Q: The target is a MarR-type helix-turn-helix protein from Lactobacillales: MIMTNLQQNQEQIMTSLTDLFNKIDAYYKPQMEAEFSNISLSEIETIEFIAKTPYPNVTKLAHHLYMTRGAASKIAKKLLKKNLVESYQIPQNKKEIYFRLTKEGQEINDRHESLHQKFSEKDQVIFDELTDESVSNILKFLNKYNNHLDSAIRNNIEK

The starting binder is a nanobody: EVQLVESGGGLVQTGGSLRLSCTASGSDIKYADMGWYRQVPGTQYELVAGILSSGNTNYEDSVKGRFTISRDNAKNTLYLQMNSLKPEDTGMYYCAGVFEGRPIMSWGQGTQVTVSS

Here is the predicted structure of the unmutated complex.
């Protein structure tokens, strides 16, 4: 099989991204798991989402996690049982249930943010070397690729 | 029994500034998700700005860069700094919050903001 220069560039980029994510998992994931041994990654991601999102409900959570509403609902129910999340309603939409963090949930989120801050500080030297042009080109590629995948992912979740 | 009391509304010219305050009693805003809502008579309530218990803020697009939500946990008080005011910012402004262990959002009585051209 003969590869063009464009096909070689695509292979190099995708191989490098795969290797990067594998290294990120190998280095950071065990530290996350040690810090949060009784809380799954999906549960931590849900806590972070609720901390940052106004009026978070199961539909928004499912969209954020790229999963079905049923799967997202199961995660929310686990957090409710653990008293890391509680639910509420607003008068303008009495049919919808929204979530917020409890004090315990907020403590988990604060620890999660602190750990991420430590990771970010360790990696800052890599980003300090980037020019504005390099940042722009990297973001342009990433945004275009993410947009390319969005409709395909959404269709798979709905089906 | 959470009570929210707004103040700081008034009449101001286009381009002016106002600072709204909301003092809570009966519960601690440190652990609440708080927000400012506005309503022009005959319209629905619109979230203007929110600050979650995490400290994360969010703003309606038309006020970004002009309005700043903040809180002083020691005074149990929520603020909205409104700069570069426009006639379309005119409305009744409500402080609202979801407090720990309470299944329904709490609302204040509102304070009127009027921006003249």
């Amino acid at each position: 099989m003969i590869m063009t220069n464009l096909q070689q560039n695509q292979e190099q980029i995708m191989t490098s991204l795969t290797d990067l994510f594998n290294k990120i998992d190998a280095y950071y994931k065990p530290q996350m798991e040690a810090e949060f041994s009784n809380i799954s990654l999906s549960e931590i991601e849900t806590i972070e989402f609720i901390a940052k999102t106004p009026y978070p409900n199961v539909t928004k959570l499912a969209h954020h996690l790229y999963m079905t509403r049923g799967a997202a609902s199961k995660i929310a129910k686990k957090l409710l049982k653990k008293n890391l999340v509680e639910s509420y309603q607003i008068p303008q939409n009495k049919k919808e249930i929204y979530f917020r963090l409890t004090k315990e949930g907020q403590e988990i989120n604060d620890r999660h943010e602190s750990l991420h801050q430590k990771f970010s500080e360790k990696d800052q030297v890599i980003f300090d070397e980037l020019t504005d042009e390099s940042v722009s080109n990297i973001l342009k590629f990433l945004n275009k690729y993410n947009n390319h995948l969005d409709s395909a992912i959404r269709n798979n979740i709905e089906k | 029994e959470v009570q929210l009391v707004e103040s700081g509304g008034g009449l101001v010219q286009t381009g002016g500034s106002l600072r709204l305050s909301c003092t809570a009693s009966g519960s601690d805003i440190k652990y609440a998700d708080m927000g400012w809502y506005r309503q022009v008579p005959g319209t629905q309530y619109e979230l203007v700005a929110g600050i979650l218990s995490s400290g994360n803020t969010n703003y309606e697009d038309s006020v970004k860069g002009r309005f700043t939500i903040s809180r002083d946990n020691a005074k149990n008080t929520l603020y909205l700094q409104m700069n570069s005011l426009k006639p379309e910012d005119t409305g009744m402004y409500y402080c609202a919050g979801v407090f720990e262990g309470r299944p329904i959002m709490s609302w204040g009585q509102g304070t009127q903001v009027t921006v003249s051209s």

How does it sit?

A: The structures are modeled, so read every binding effect as a prediction. Numbering is sequential along each chain, not by antibody convention. CDR1 meets target R100 and K103, CDR2 lies against target A51 to P54 and Q106, and CDR3 pairs backbones with target Q89. Framework Y37 and L47 rest on target Y55.

Q: Binder A32 grazes target R100, while V98 packs against target Y88 and R100 and hydrogen-bonds to the latter through its backbone. Does the A32T+V98A design hold on as well as before?

A: No, it is predicted to hold less well, with no reliable pose. Shrinking the valine may cost packing, but the edits cannot be separated.

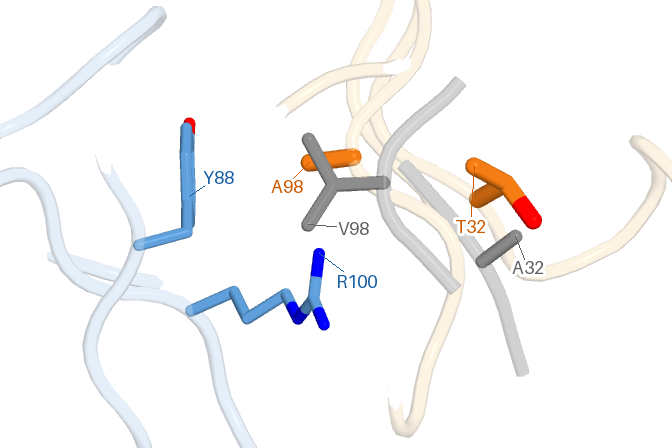
A32T+V98A is shown with old side chains gray, new ones orange, and target Y88 and R100 blue. Only one of the repeated predictions is pictured each time, with dashes for its possible hydrogen bonds; the text follows the consensus of the predictions, so the two can differ.

Q: Binder L52 lies against target A51, K52 and T53. Does L52M damage the interface?

A: Yes, predicted binding suffers. The model finds no convincing placement, so contacts cannot explain why.

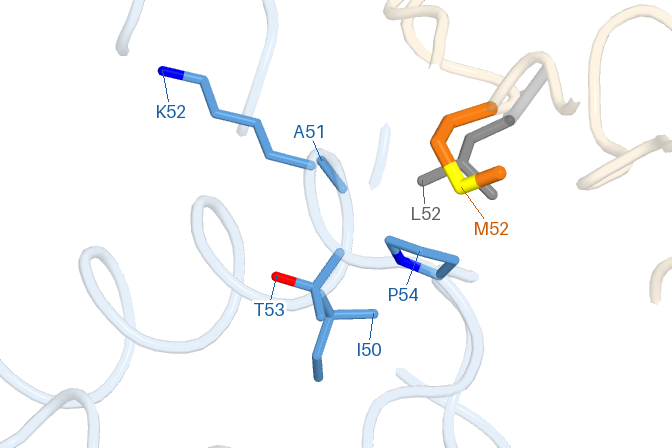
L52M is shown with target I50 through P54.

Q: Binder Y31 touches target K103, and its backbone hydrogen-bonds to target R100. Tighter or looser after Y31F?

A: Neither, really, in the prediction. Both contacts persist, suggesting the hydroxyl is dispensable, though binder S54 loses its hydrogen bond to target Q106. The start remains the incumbent.

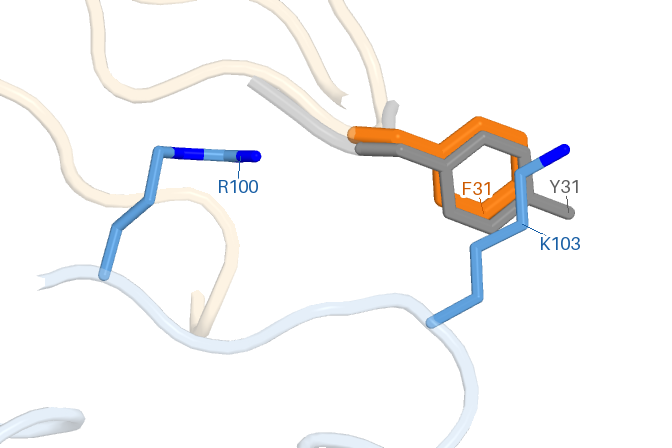
Y31F is shown with target R100 and K103.

Q: Binder N56 hydrogen-bonds to target A51's backbone and contacts target K52. Does N56Y give better affinity than the incumbent has?

A: Yes, far better predicted affinity, and it becomes the incumbent. Tyrosine keeps the K52 contact, though the hydrogen bond goes, as does binder D33's salt bridge to target R100. A broad ring may cover the lysine's hydrocarbon stretch better.

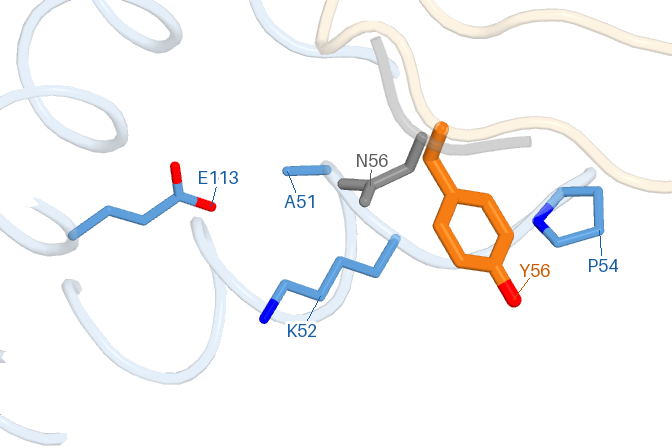
N56Y is shown with target A51, K52, P54 and E113.

Q: Binder S54 touches target A51 and hydrogen-bonds to its backbone, while its own backbone bonds to target Q106. Does S54G make a better binder?

A: Yes, the model says it does, and the edit carries forward. Glycine only brushes Q106, and binder L52 and E100 lose contacts, but binder D33 regains its salt bridge and packs against target R100. Perhaps glycine's flexibility lets the binder settle more favorably.

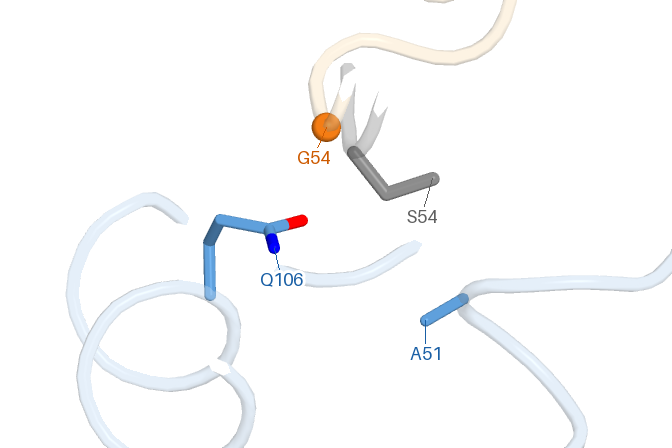
S54G is shown with target A51 and Q106.

Q: Binder G101, in CDR3, makes a backbone hydrogen bond to target E86. Does the G101Y design hold on as well?

A: No, its predicted hold is far weaker, and its pose is uncertain. The loop may need glycine's small size or unusual backbone angles.

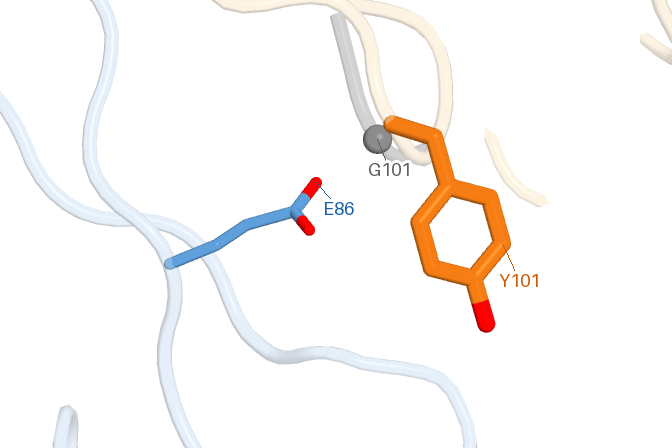
G101Y is laid onto the earlier pose beside target E86.

Q: Binder Y56 rests against target K52. Does Y56L damage the interface?

A: Yes, binding is expected to suffer greatly. Leucine still touches K52, while binder D33 loses its packing against target R100. Hydrophobicity alone seems insufficient; tyrosine's ring, reach or hydroxyl may matter.

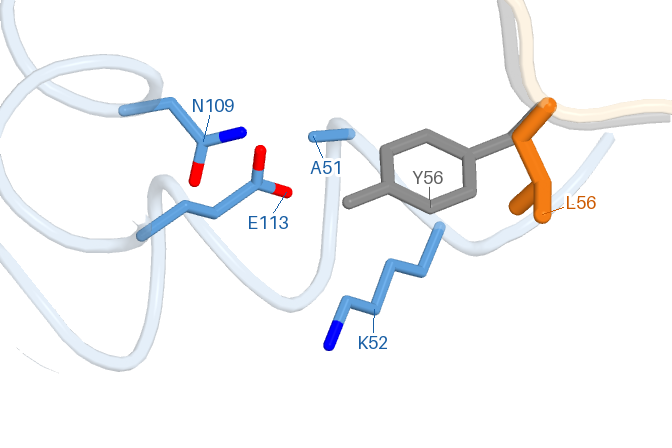
Y56L is shown with target A51, K52, N109 and E113.

Q: Binder A32 skims target R100, and G101 has its backbone bond to target E86. Tighter or looser after A32Q+G101K?

A: Much looser, by prediction, with no dependable pose. Lysine near a glutamate sounds attractive, but losing glycine may again disturb the loop. The larger residue at 32 could also be responsible.

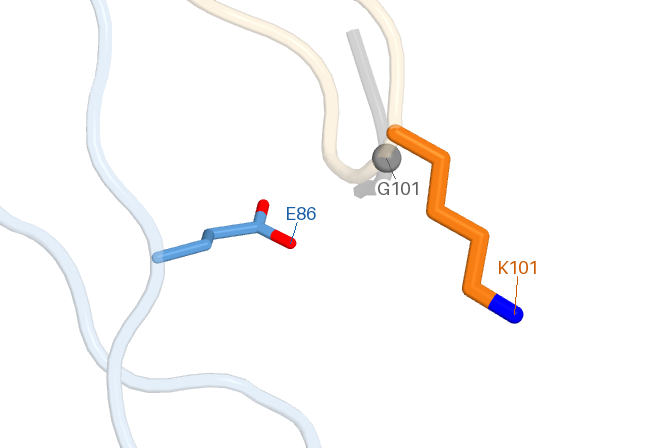
G101K is laid onto the earlier pose beside target E86.

Q: Binder Y56 contacts target K52, and I104 contacts target P91. Does Y56P+I104F improve on the incumbent's affinity?

A: No, computed affinity is far poorer, and no clear pose emerges. Proline removes the aromatic ring and constrains the backbone, a plausible cause, although I104F may contribute.

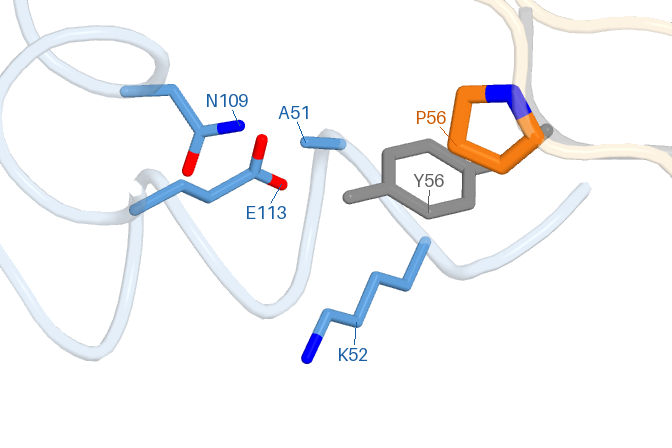
Y56P is shown with target A51, K52, N109 and E113.

Q: Binder L52 now only grazes target I50 through T53, and binder E100 sits near the like-charged target E104. Does L52W+E100R make a better binder?

A: No, a far worse one in the model, which cannot place it reliably. Tryptophan may be too bulky, or target R100 and K103 may repel the arginine; the pair leaves this open.

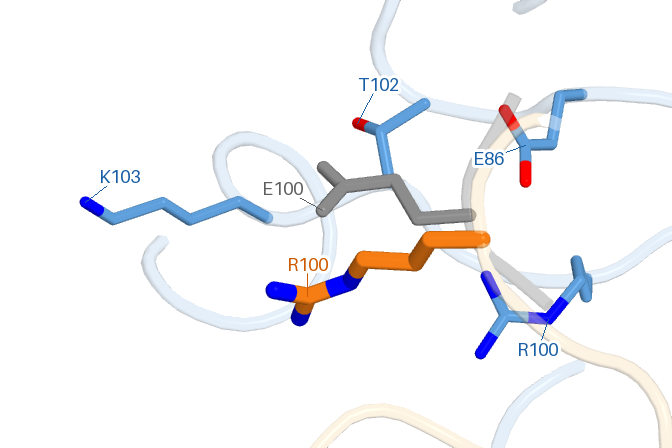
E100R is shown with target E86, R100, T102 and K103.

Q: Binder Y31 still meets target R100 and K103. On this incumbent, does the Y31F design hold on as well?

A: Yes, about as well, by prediction, so the incumbent stays. Both contacts survive, and binder E100 gains packing and a salt bridge with K103, without evident benefit.

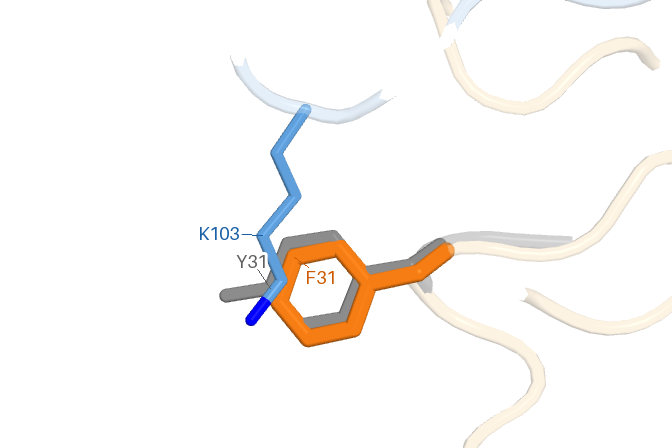
Y31F is shown with target K103.

Q: Binder L52 lightly touches target I50 through T53, as S53 does target R100 and Q106. Does L52M+S53H damage the interface?

A: No, it is predicted to benefit binding, and both edits carry forward. Methionine packs against target A51, T53 and P54. Histidine contacts target L101 and Q106 and hydrogen-bonds to L101's backbone. Binder L47, Y56 and N58 gain contacts with target P54, E113 and K52 respectively, though binder D33 loses some packing. CDR2 seems to fit more fully. L52M alone hurts the starting design, so its value may depend on histidine or the earlier edits.

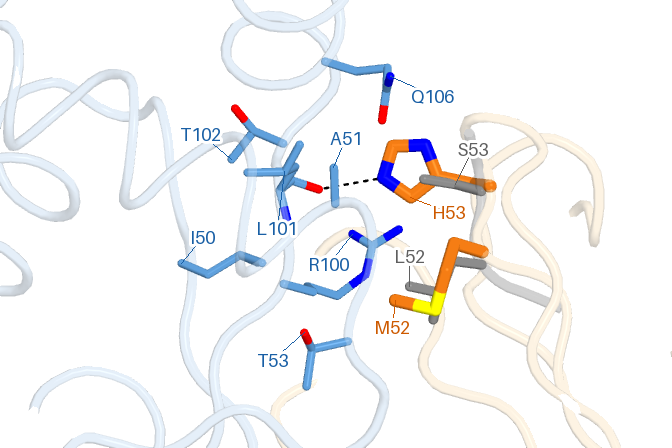
L52M+S53H is shown with target A51, T53, L101, Q106 and their neighbors.

Q: Binder D33 forms a salt bridge with target R100. Tighter or looser after D33N?

A: Looser, in the prediction. Asparagine scarcely reaches R100, and binder H53 loses its hydrogen bond to target L101. Since the size hardly changes, the missing negative charge is the likely cause.

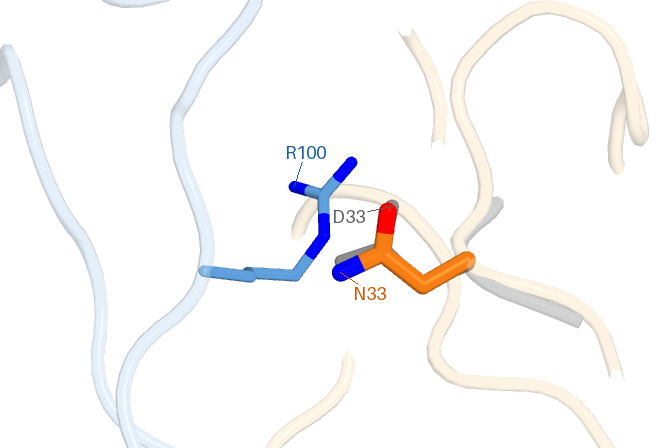
D33N is shown with target R100.

Q: Binder M52 nestles against target A51, T53 and P54. Does M52S give better affinity than the incumbent has?

A: No, poorer modeled affinity. Serine merely brushes A51, and the contacts recently gained by binder L47, Y56 and N58 vanish, although D33 recovers its packing. Serine is probably too short and polar for this patch.

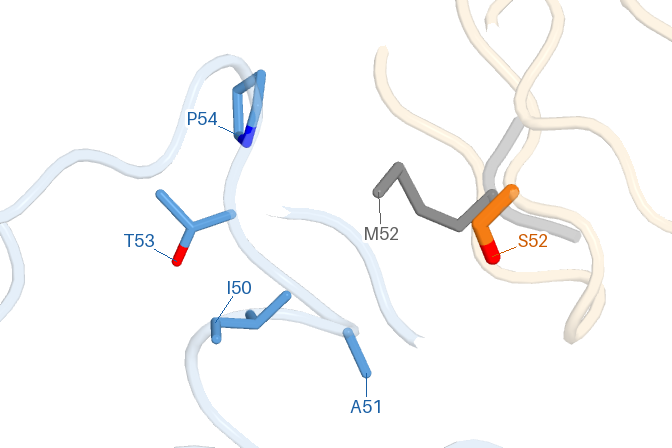
M52S is shown with target I50, A51, T53 and P54.

Q: Binder Y31 retains its backbone bond to target R100 and its contact with target K103. Does Y31F make a better binder now?

A: No, predicted binding is about the same, and tyrosine stays. Phenylalanine keeps both contacts, neither of which appears to need the hydroxyl.

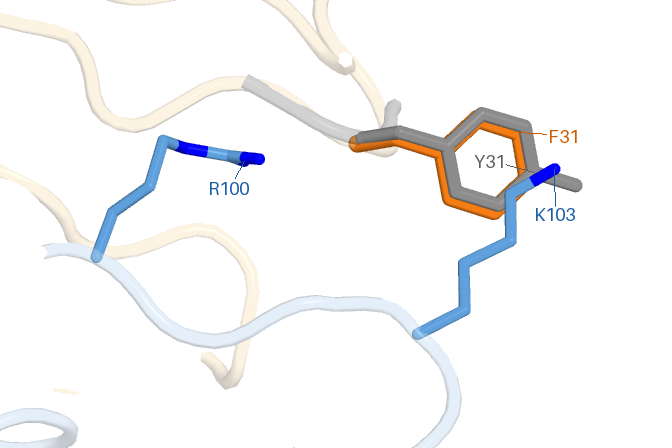
Y31F is shown beside target R100 and K103.

Q: Which design is best overall?

A: The one carrying L52M+S53H+S54G+N56Y. It is predicted to bind far better than the start, with moderate confidence in its interface: EVQLVESGGGLVQTGGSLRLSCTASGSDIKYADMGWYRQVPGTQYELVAGIMHGGYTNYEDSVKGRFTISRDNAKNTLYLQMNSLKPEDTGMYYCAGVFEGRPIMSWGQGTQVTVSS

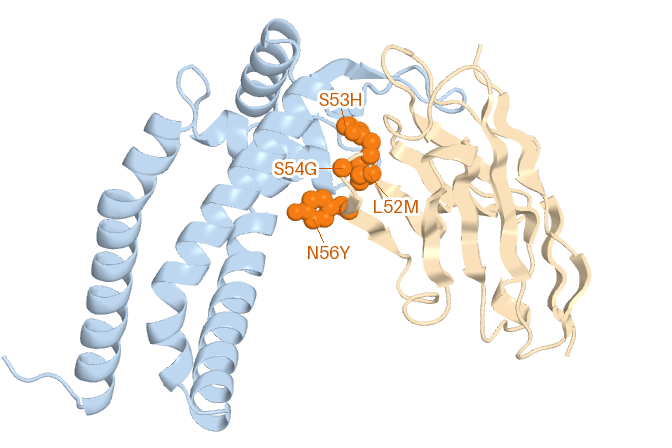
The final complex shows the target in pale blue and the binder in pale orange, with changed side chains as orange spheres.

Q: What does this target want from a binder?

A: In CDR2, the predictions favor tyrosine at 56, which ends up against target A51 and K52 and hydrogen-bonded to target E113, and glycine at 54. With those present, they favor methionine at 52 together with histidine at 53, reaching target P54 and L101. In CDR1, they favor an acidic residue at 33 facing target R100, and accept tyrosine or phenylalanine at 31.

In CDR3, they favor keeping G101 and, less certainly, V98 and E100, whose replacements appear only in pairs. The backbone pairing with target Q89 and the packing of binder Y37 and M105 against target Y55 appear in both starting and final models, though no edit tests them directly. The predictions argue against leucine at 56, serine at 52, neutralizing 33 or adding bulk at 101.